Client: My target is an ArsR family DNA-binding transcriptional regulator from Actinomycetes. Its helical site mixes greasy side chains with acids, bases and a histidine. How does a binder cover the nonpolar surface while satisfying the polar groups?

Target: MPVEHLPQPAEPLPADLLQDTAATFGMLAGSVRLQIVWLLAAGERDVGTLAAEVGQSVATVSHHLAKLKLAGLVRARREGKRQVYVAADPHVVDVVRLAVRHQDELRTPSQARATR

Starting minibinder: MSEKELAMKFAWKLEKYVEKNADLFTSEQVLRIWFRAEEFLEEQIKLGNFDPDDIMEEFKEEIEKIVNQ

Predicted structure:
Amino acid sequence: MPVEHLPQPAEPLPADLLQDTAATFGMLAGSVRLQIVWLLAAGERDVGTLAAEVGQSVATVSHHLAKLKLAGLVRARREGKRQVYVAADPHVVDVVRLAVRHQDELRTPSQARATR
Amino acid sequence: MSEKELAMKFAWKLEKYVEKNADLFTSEQVLRIWFRAEEFLEEQIKLGNFDPDDIMEEFKEEIEKIVNQ
């Protein structure tokens, strides 16, 4: 049973599992990398499109894509002379969506973002 | 350790190293470092090296080559 192999909530995580989980969050902790994963969860994009959407240079976005690709969080596919990227890990996408949803829920209508 | 686990561990170690030493690299060098890292990891896997600490230490020599070009 897959659930029976998970640590119980009251017990510390094994060191390997803890380190791997922390590394995943660490790779997502950059605002540019988080935005890239969020956008790729909705559909594939090339570097130029991502750069425009994120508001960063192609060089900067290329840096972050290389990091994400090495970590296995995105994949690249060549179409002619272009590289097209897709999100590679549906579980990580679910984590990003949950985190974004949580932060959105912390906002209130009376806050500056809501009234301004 | 799977290749996916190794890749994540190496990527995170490299991210921390590059961020800690960001003042030593141009943006172009950082891009070259990350592209080289993927090739380097594949080479290490073919050699049977699945120790992410060792891979990171060896990769620092690759980083020095990139910086000195």

Consultant: We can compare each mutant with the template, meaning the best design so far. All structures and binding outcomes here are computed predictions, not measurements.

Client: Binder residues K9 and E38 form salt bridges with target D20 and K69, respectively. Is K9R with E38R beneficial, detrimental or neutral?

Consultant: Detrimental, by prediction, and the mutant has no reliable placement on the target. E38R probably turns attraction to K69 into repulsion, though K9R may contribute.

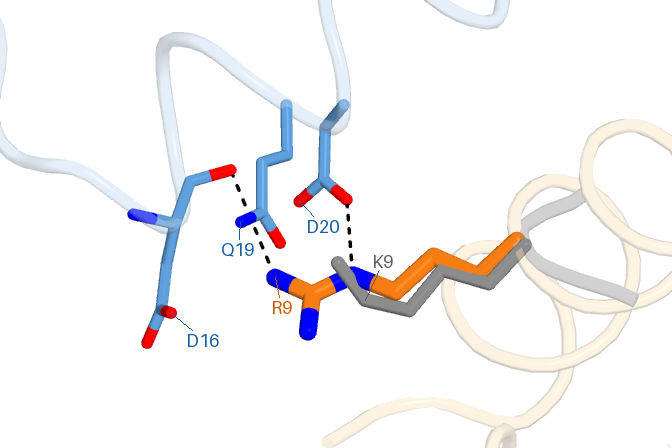
K9R near target D16, Q19 and D20, with the old side chain gray, the new one orange and target residues blue. The close-ups each come from a single predicted structure, whose polar contacts are dashed; the text goes by what most predictions agree on, which may be fewer bonds.

Client: Binder W34, on helix 2, rests against target A66, K67 and L70. What does W34Y do to the strength of the complex?

Consultant: It strengthens the modelled complex greatly and joins the template. Tyrosine keeps those partners, while binder S27 gains a hydrogen bond to target H63. The smaller ring may let the helix settle better.

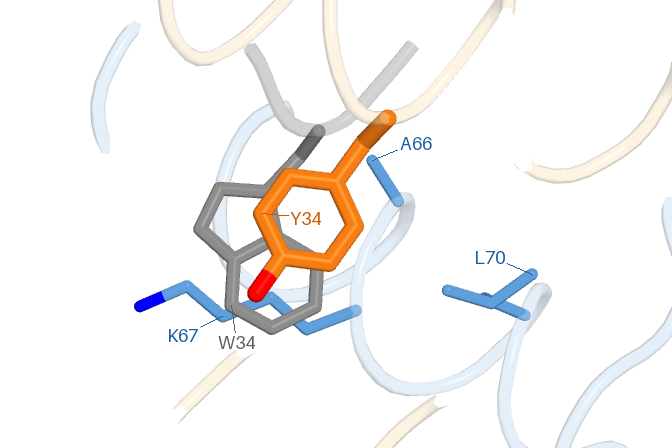
W34Y beside target A66, K67 and L70.

Client: Binder W12 covers target A23, G26 and M27, while S27 hydrogen-bonds to target H63. Does W12Y with S27K improve binding?

Consultant: No, predicted binding worsens. Y12 reaches only A23. K27 lies against H63 and keeps the backbone hydrogen bond, but loses the side-chain one. Either loss could matter.

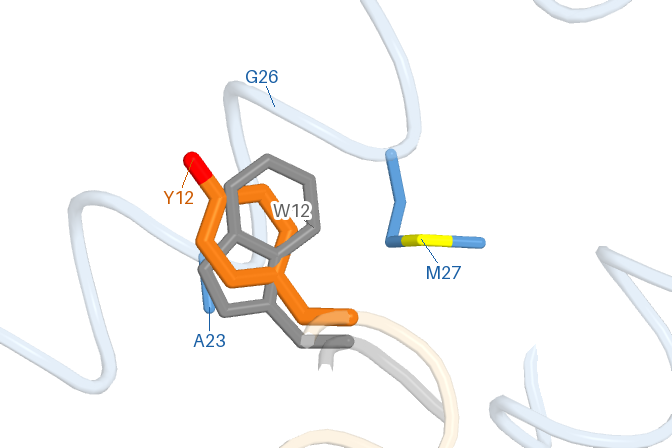
W12Y beside target A23, G26 and M27.

Client: On helix 1, A11 sits against target L70 and A71, and W12 covers the patch around target G26. Is this binder improved by A11F with W12Q?

Consultant: It appears not; predicted binding is far worse, with no dependable arrangement of the complex. Phenylalanine may overcrowd alanine's space, and glutamine lacks tryptophan's broad nonpolar face.

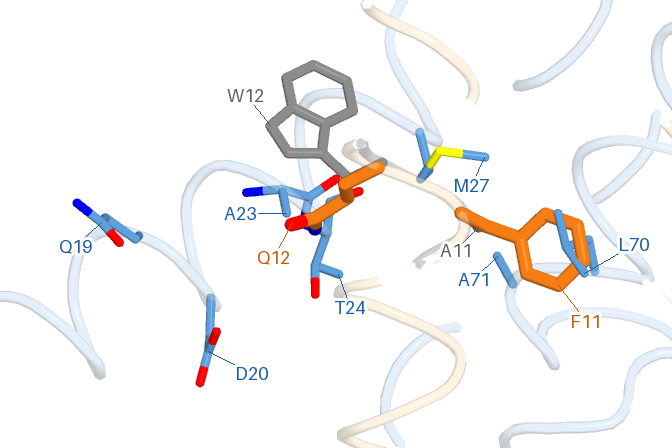
A11F and W12Q overlaid on the template's pose, near target A23, M27, L70 and A71.

Client: Binder K4 only grazes target A88. Would ordering K4N give me a better binder?

Consultant: No, expect an equivalent binder, so the template stays. N4 makes no lasting contact, suggesting that this position contributes little.

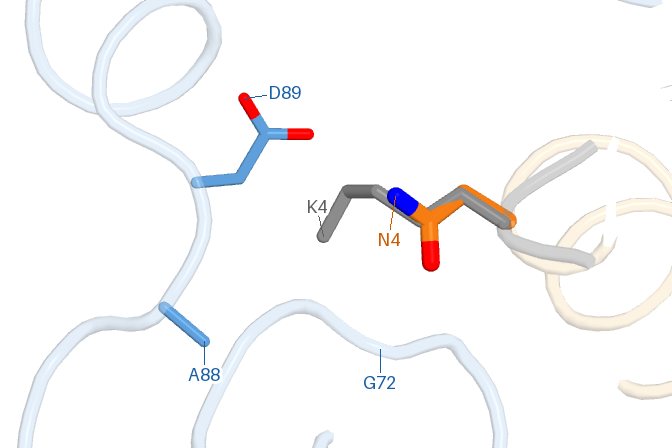
K4N near target G72, A88 and D89.

Client: Binder M8 nestles among target A23, T24, M27, A71 and L73. E15 pairs with target R33 and K67, and L31 meets target S62 and H63. Explain what M8R, E15D and L31K together do to binding.

Consultant: They severely impair predicted binding, leaving no trustworthy placement. Putting charges at two nonpolar contacts and shortening the acid could each hurt, but their effects cannot be separated.

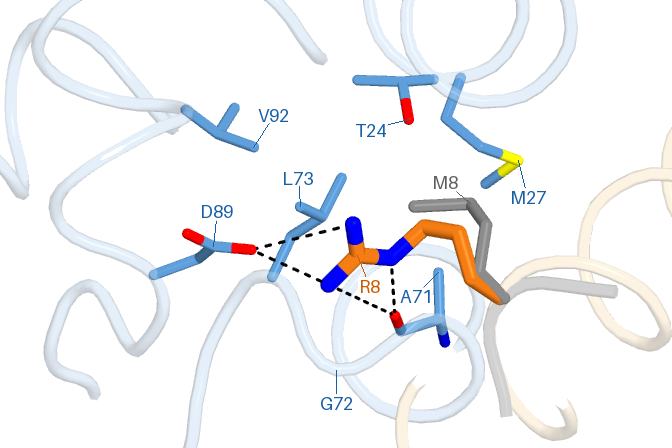
M8R among target T24, M27, A71 and L73.

Client: Binder A7 brushes target L70 and A71, next to M8 in its largely nonpolar pocket. Which label fits A7S with M8F: beneficial, detrimental or neutral?

Consultant: Beneficial in the prediction, and both enter the template. S7 hydrogen-bonds to the backbone of target L70, while F8 keeps methionine's partners except L73. The new bond, the rigid ring or both may help.

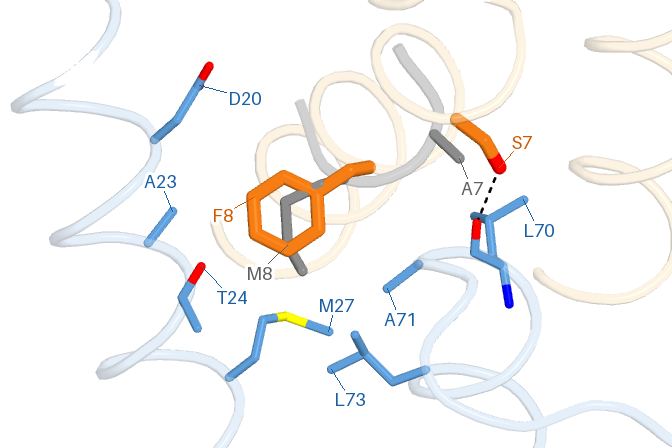
A7S and M8F near target A23, T24, M27, L70 and A71.

Client: Binder A22, on helix 1, has no regular target partner. What does A22S do to the complex's strength?

Consultant: Nothing notable is predicted, and the edit is not kept. Serine also stays clear of the target, which probably explains it.

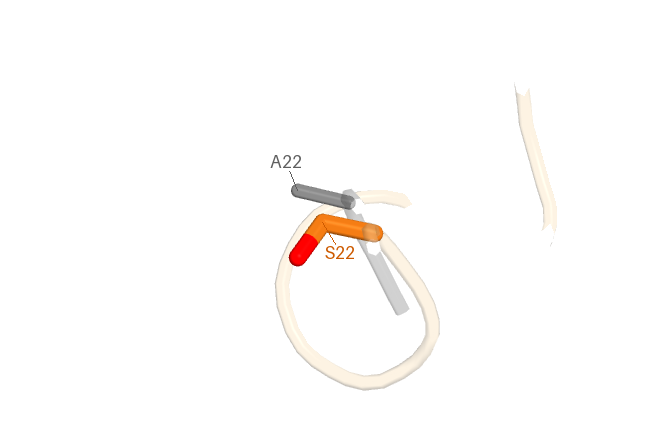
A22S, with no target residue close enough to draw.

Client: Binder S27 hydrogen-bonds to target H63, while I55, on helix 3, lies off the interface. Does S27D with I55F improve binding?

Consultant: No, computed binding is worse. D27 touches H63 and retains the backbone hydrogen bond but not the side-chain one. F55 finds no target partner, though its bulk might disturb the binder's fold. Either edit could be responsible.

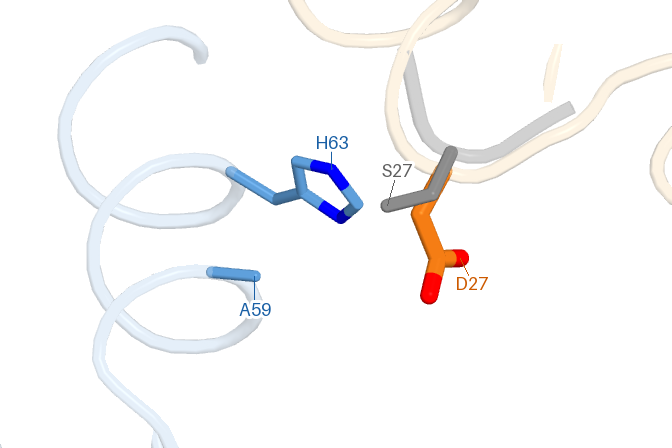
S27D near target A59 and H63.

Client: Alongside S27's bonds to target H63, binder V30 skims that histidine, and D54 has no stable target contact. Is the binder improved by S27D, V30L and D54N?

Consultant: It appears so in the models, and all three join the template. D27 now contacts target A59 and T60 and hydrogen-bonds to T60 and H63. L30 presses against H63, while N54 remains off the interface.

Elsewhere, binder E15 gains contact with target M27 and a salt bridge to K67, while binder F8, A37 and E38 lose close packing against target M27, L70 and K69, respectively. Since S27D also appears in a poorer mutant, its value may depend on the accompanying edits.

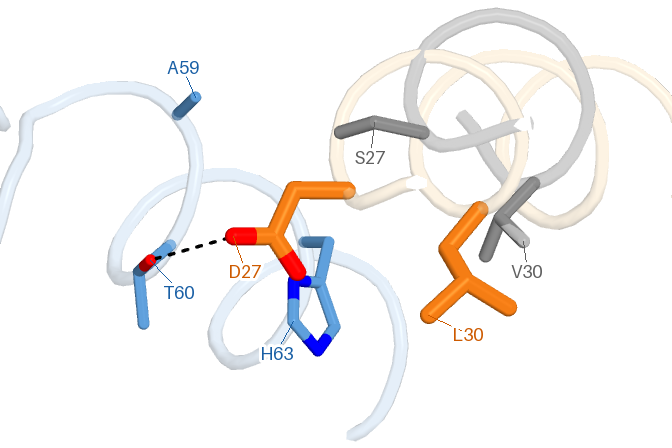
S27D and V30L beside target A59, T60 and H63.

Client: Binder E15 bridges target R33 and K67, D27 bonds to target T60 and H63, and L41 grazes target L70. Would ordering E15Q, D27E and L41A together give me a better binder?

Consultant: No, expect a far worse one. Q15 still touches target M27 and bonds to the backbone of G26, but both salt bridges disappear. E27 loses the T60 hydrogen bond, and A41 has no lasting contact. The missing charge is a plausible cause, though not an isolated one.

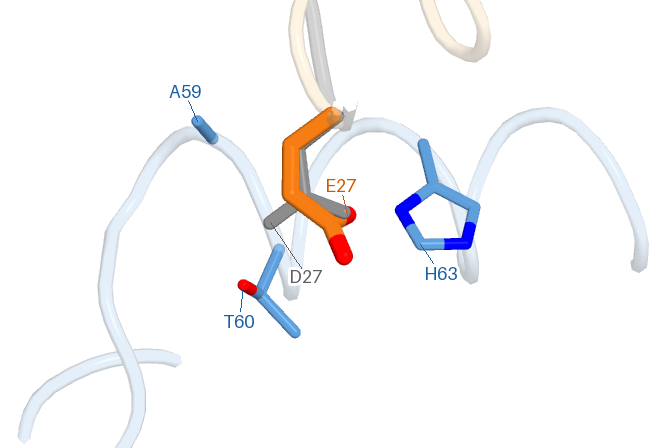
D27E beside target A59, T60 and H63.

Client: Binder A11 abuts target L70 and A71, and L30 leans on target H63. Explain what A11Q with L30K does to binding.

Consultant: The pair sharply impairs modelled binding, and no convincing complex emerges. Like phenylalanine, glutamine may be too large for position 11. Lysine may also be a poor substitute for leucine's nonpolar surface.

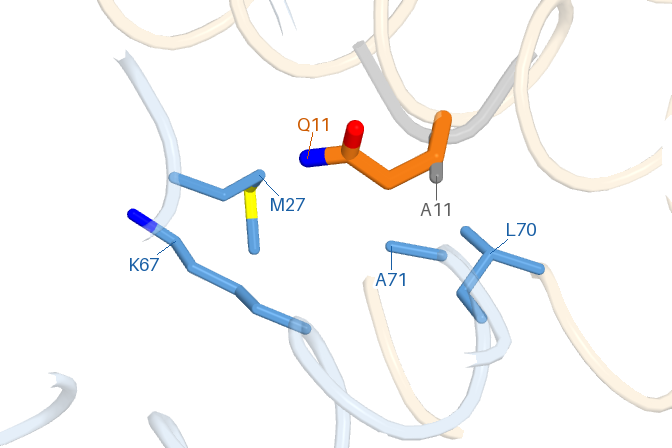
A11Q among target M27, K67, L70 and A71.

Client: Binder S7 bonds to target L70's backbone, K9 pairs with target D16 and D20, and W12 covers target A23, G26 and M27. How would you label S7A, K9T and W12S together?

Consultant: Strongly detrimental, as predicted. The hydrogen bond and salt bridges vanish, and all three replacements make only glancing contact. Helix 1 probably loses its grip in several places at once.

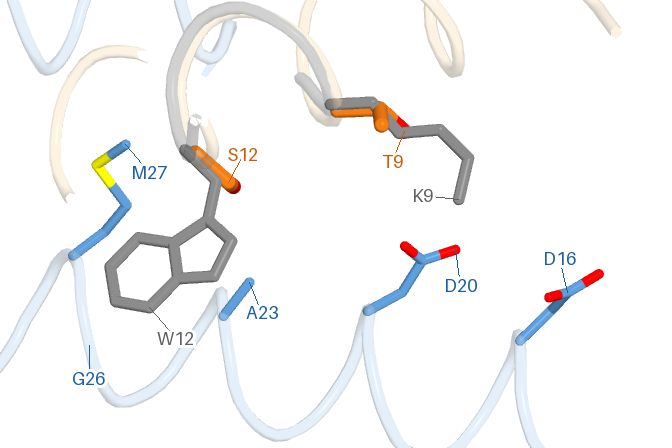
K9T and W12S near target D16, D20, A23, G26 and M27.

Client: Binder S7 has that bond to target L70, and E38 pairs with target K69. What do S7I and E38D do to the complex's strength?

Consultant: They greatly weaken it in the prediction. D38 keeps the salt bridge, whereas I7 has no hydroxyl and merely brushes L70. That points toward S7I without clearing the shorter acid.

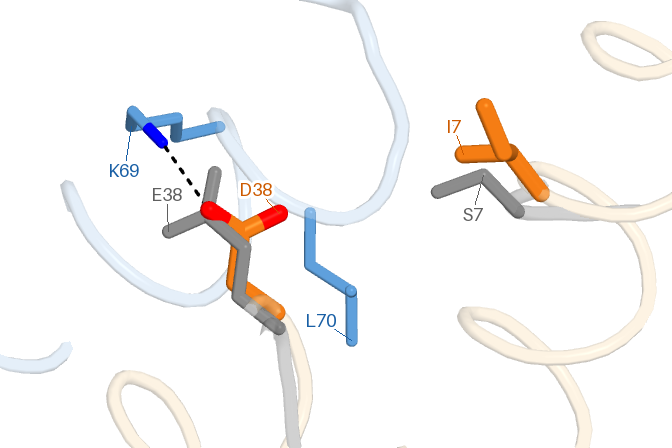
S7I and E38D beside target K69 and L70.

Client: Binder A37, on helix 2, makes faint contact with target L70. Does A37D improve binding?

Consultant: No, predicted binding is far worse, and the binder's position becomes uncertain. A carboxylate beside leucine probably gives up water without gaining a compensating partner.

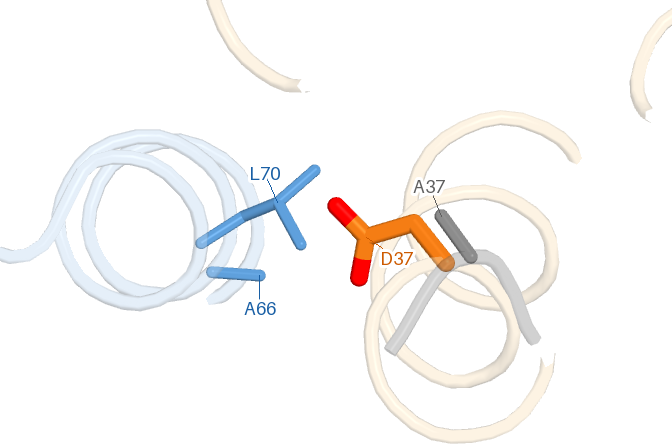
A37D overlaid on the template's pose, near target A66 and L70.

Client: Binder F8 fits against target D20, A23, T24 and A71, while Q44 has no consistent target contact. Is this binder improved by F8Y with Q44E?

Consultant: It appears not; computed binding worsens greatly. Y8 adds hydrogen bonds to target T24 and to the backbones of D20 and T24, while E44 stays out of contact. These contacts do not explain the decline. Burying a hydroxyl may cost more than its bonds repay, or the added charge may hurt.

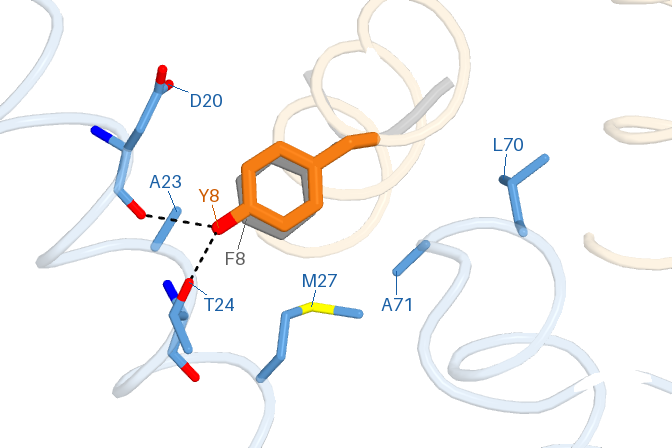
F8Y among target D20, A23, T24 and A71.

Client: Which design comes out best overall?

Consultant: The template carrying A7S, M8F, S27D, V30L, W34Y and D54N. It is predicted to bind far better than the starting design, with a confidently modelled interface.

Its sequence: MSEKELSFKFAWKLEKYVEKNADLFTDEQLLRIYFRAEEFLEEQIKLGNFDPDNIMEEFKEEIEKIVNQ

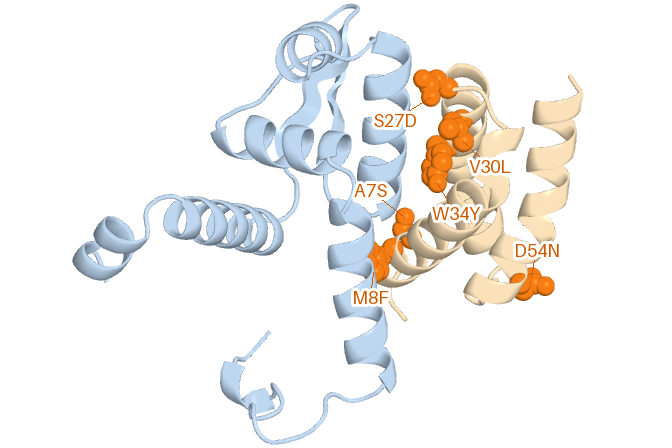
The final complex, with the target pale blue, the binder pale orange and side chains that differ from the start as orange spheres.

Client: So what does this target want from a binder?

Consultant: The predictions favor a close-fitting nonpolar center. On binder helix 1, that means F8 and W12 against the target surface from A23 to M27, with small A11 against target L70 and A71. Binder F10 also covers L70, and S7 offers its backbone a hydroxyl. On helix 2, tyrosine is preferred to tryptophan at position 34, the only gain traced to a single edit. Binder L30 and L31 meet target H63, and in this setting D27 bonds to target T60 and H63.

Around that center, the models favor complementary charges: binder K9 for target D16 and D20, E15 for target R33 and K67, and E38 for target K69.

They argue directly against aspartate at binder position 37. Combined edits also caution against enlarging A11, shrinking W12, removing S7's hydroxyl, placing arginine or tyrosine at 8 or lysine at 30 or 31, and neutralizing E15 or reversing E38's charge. Extra hydrogen bonds alone do not ensure better predicted binding.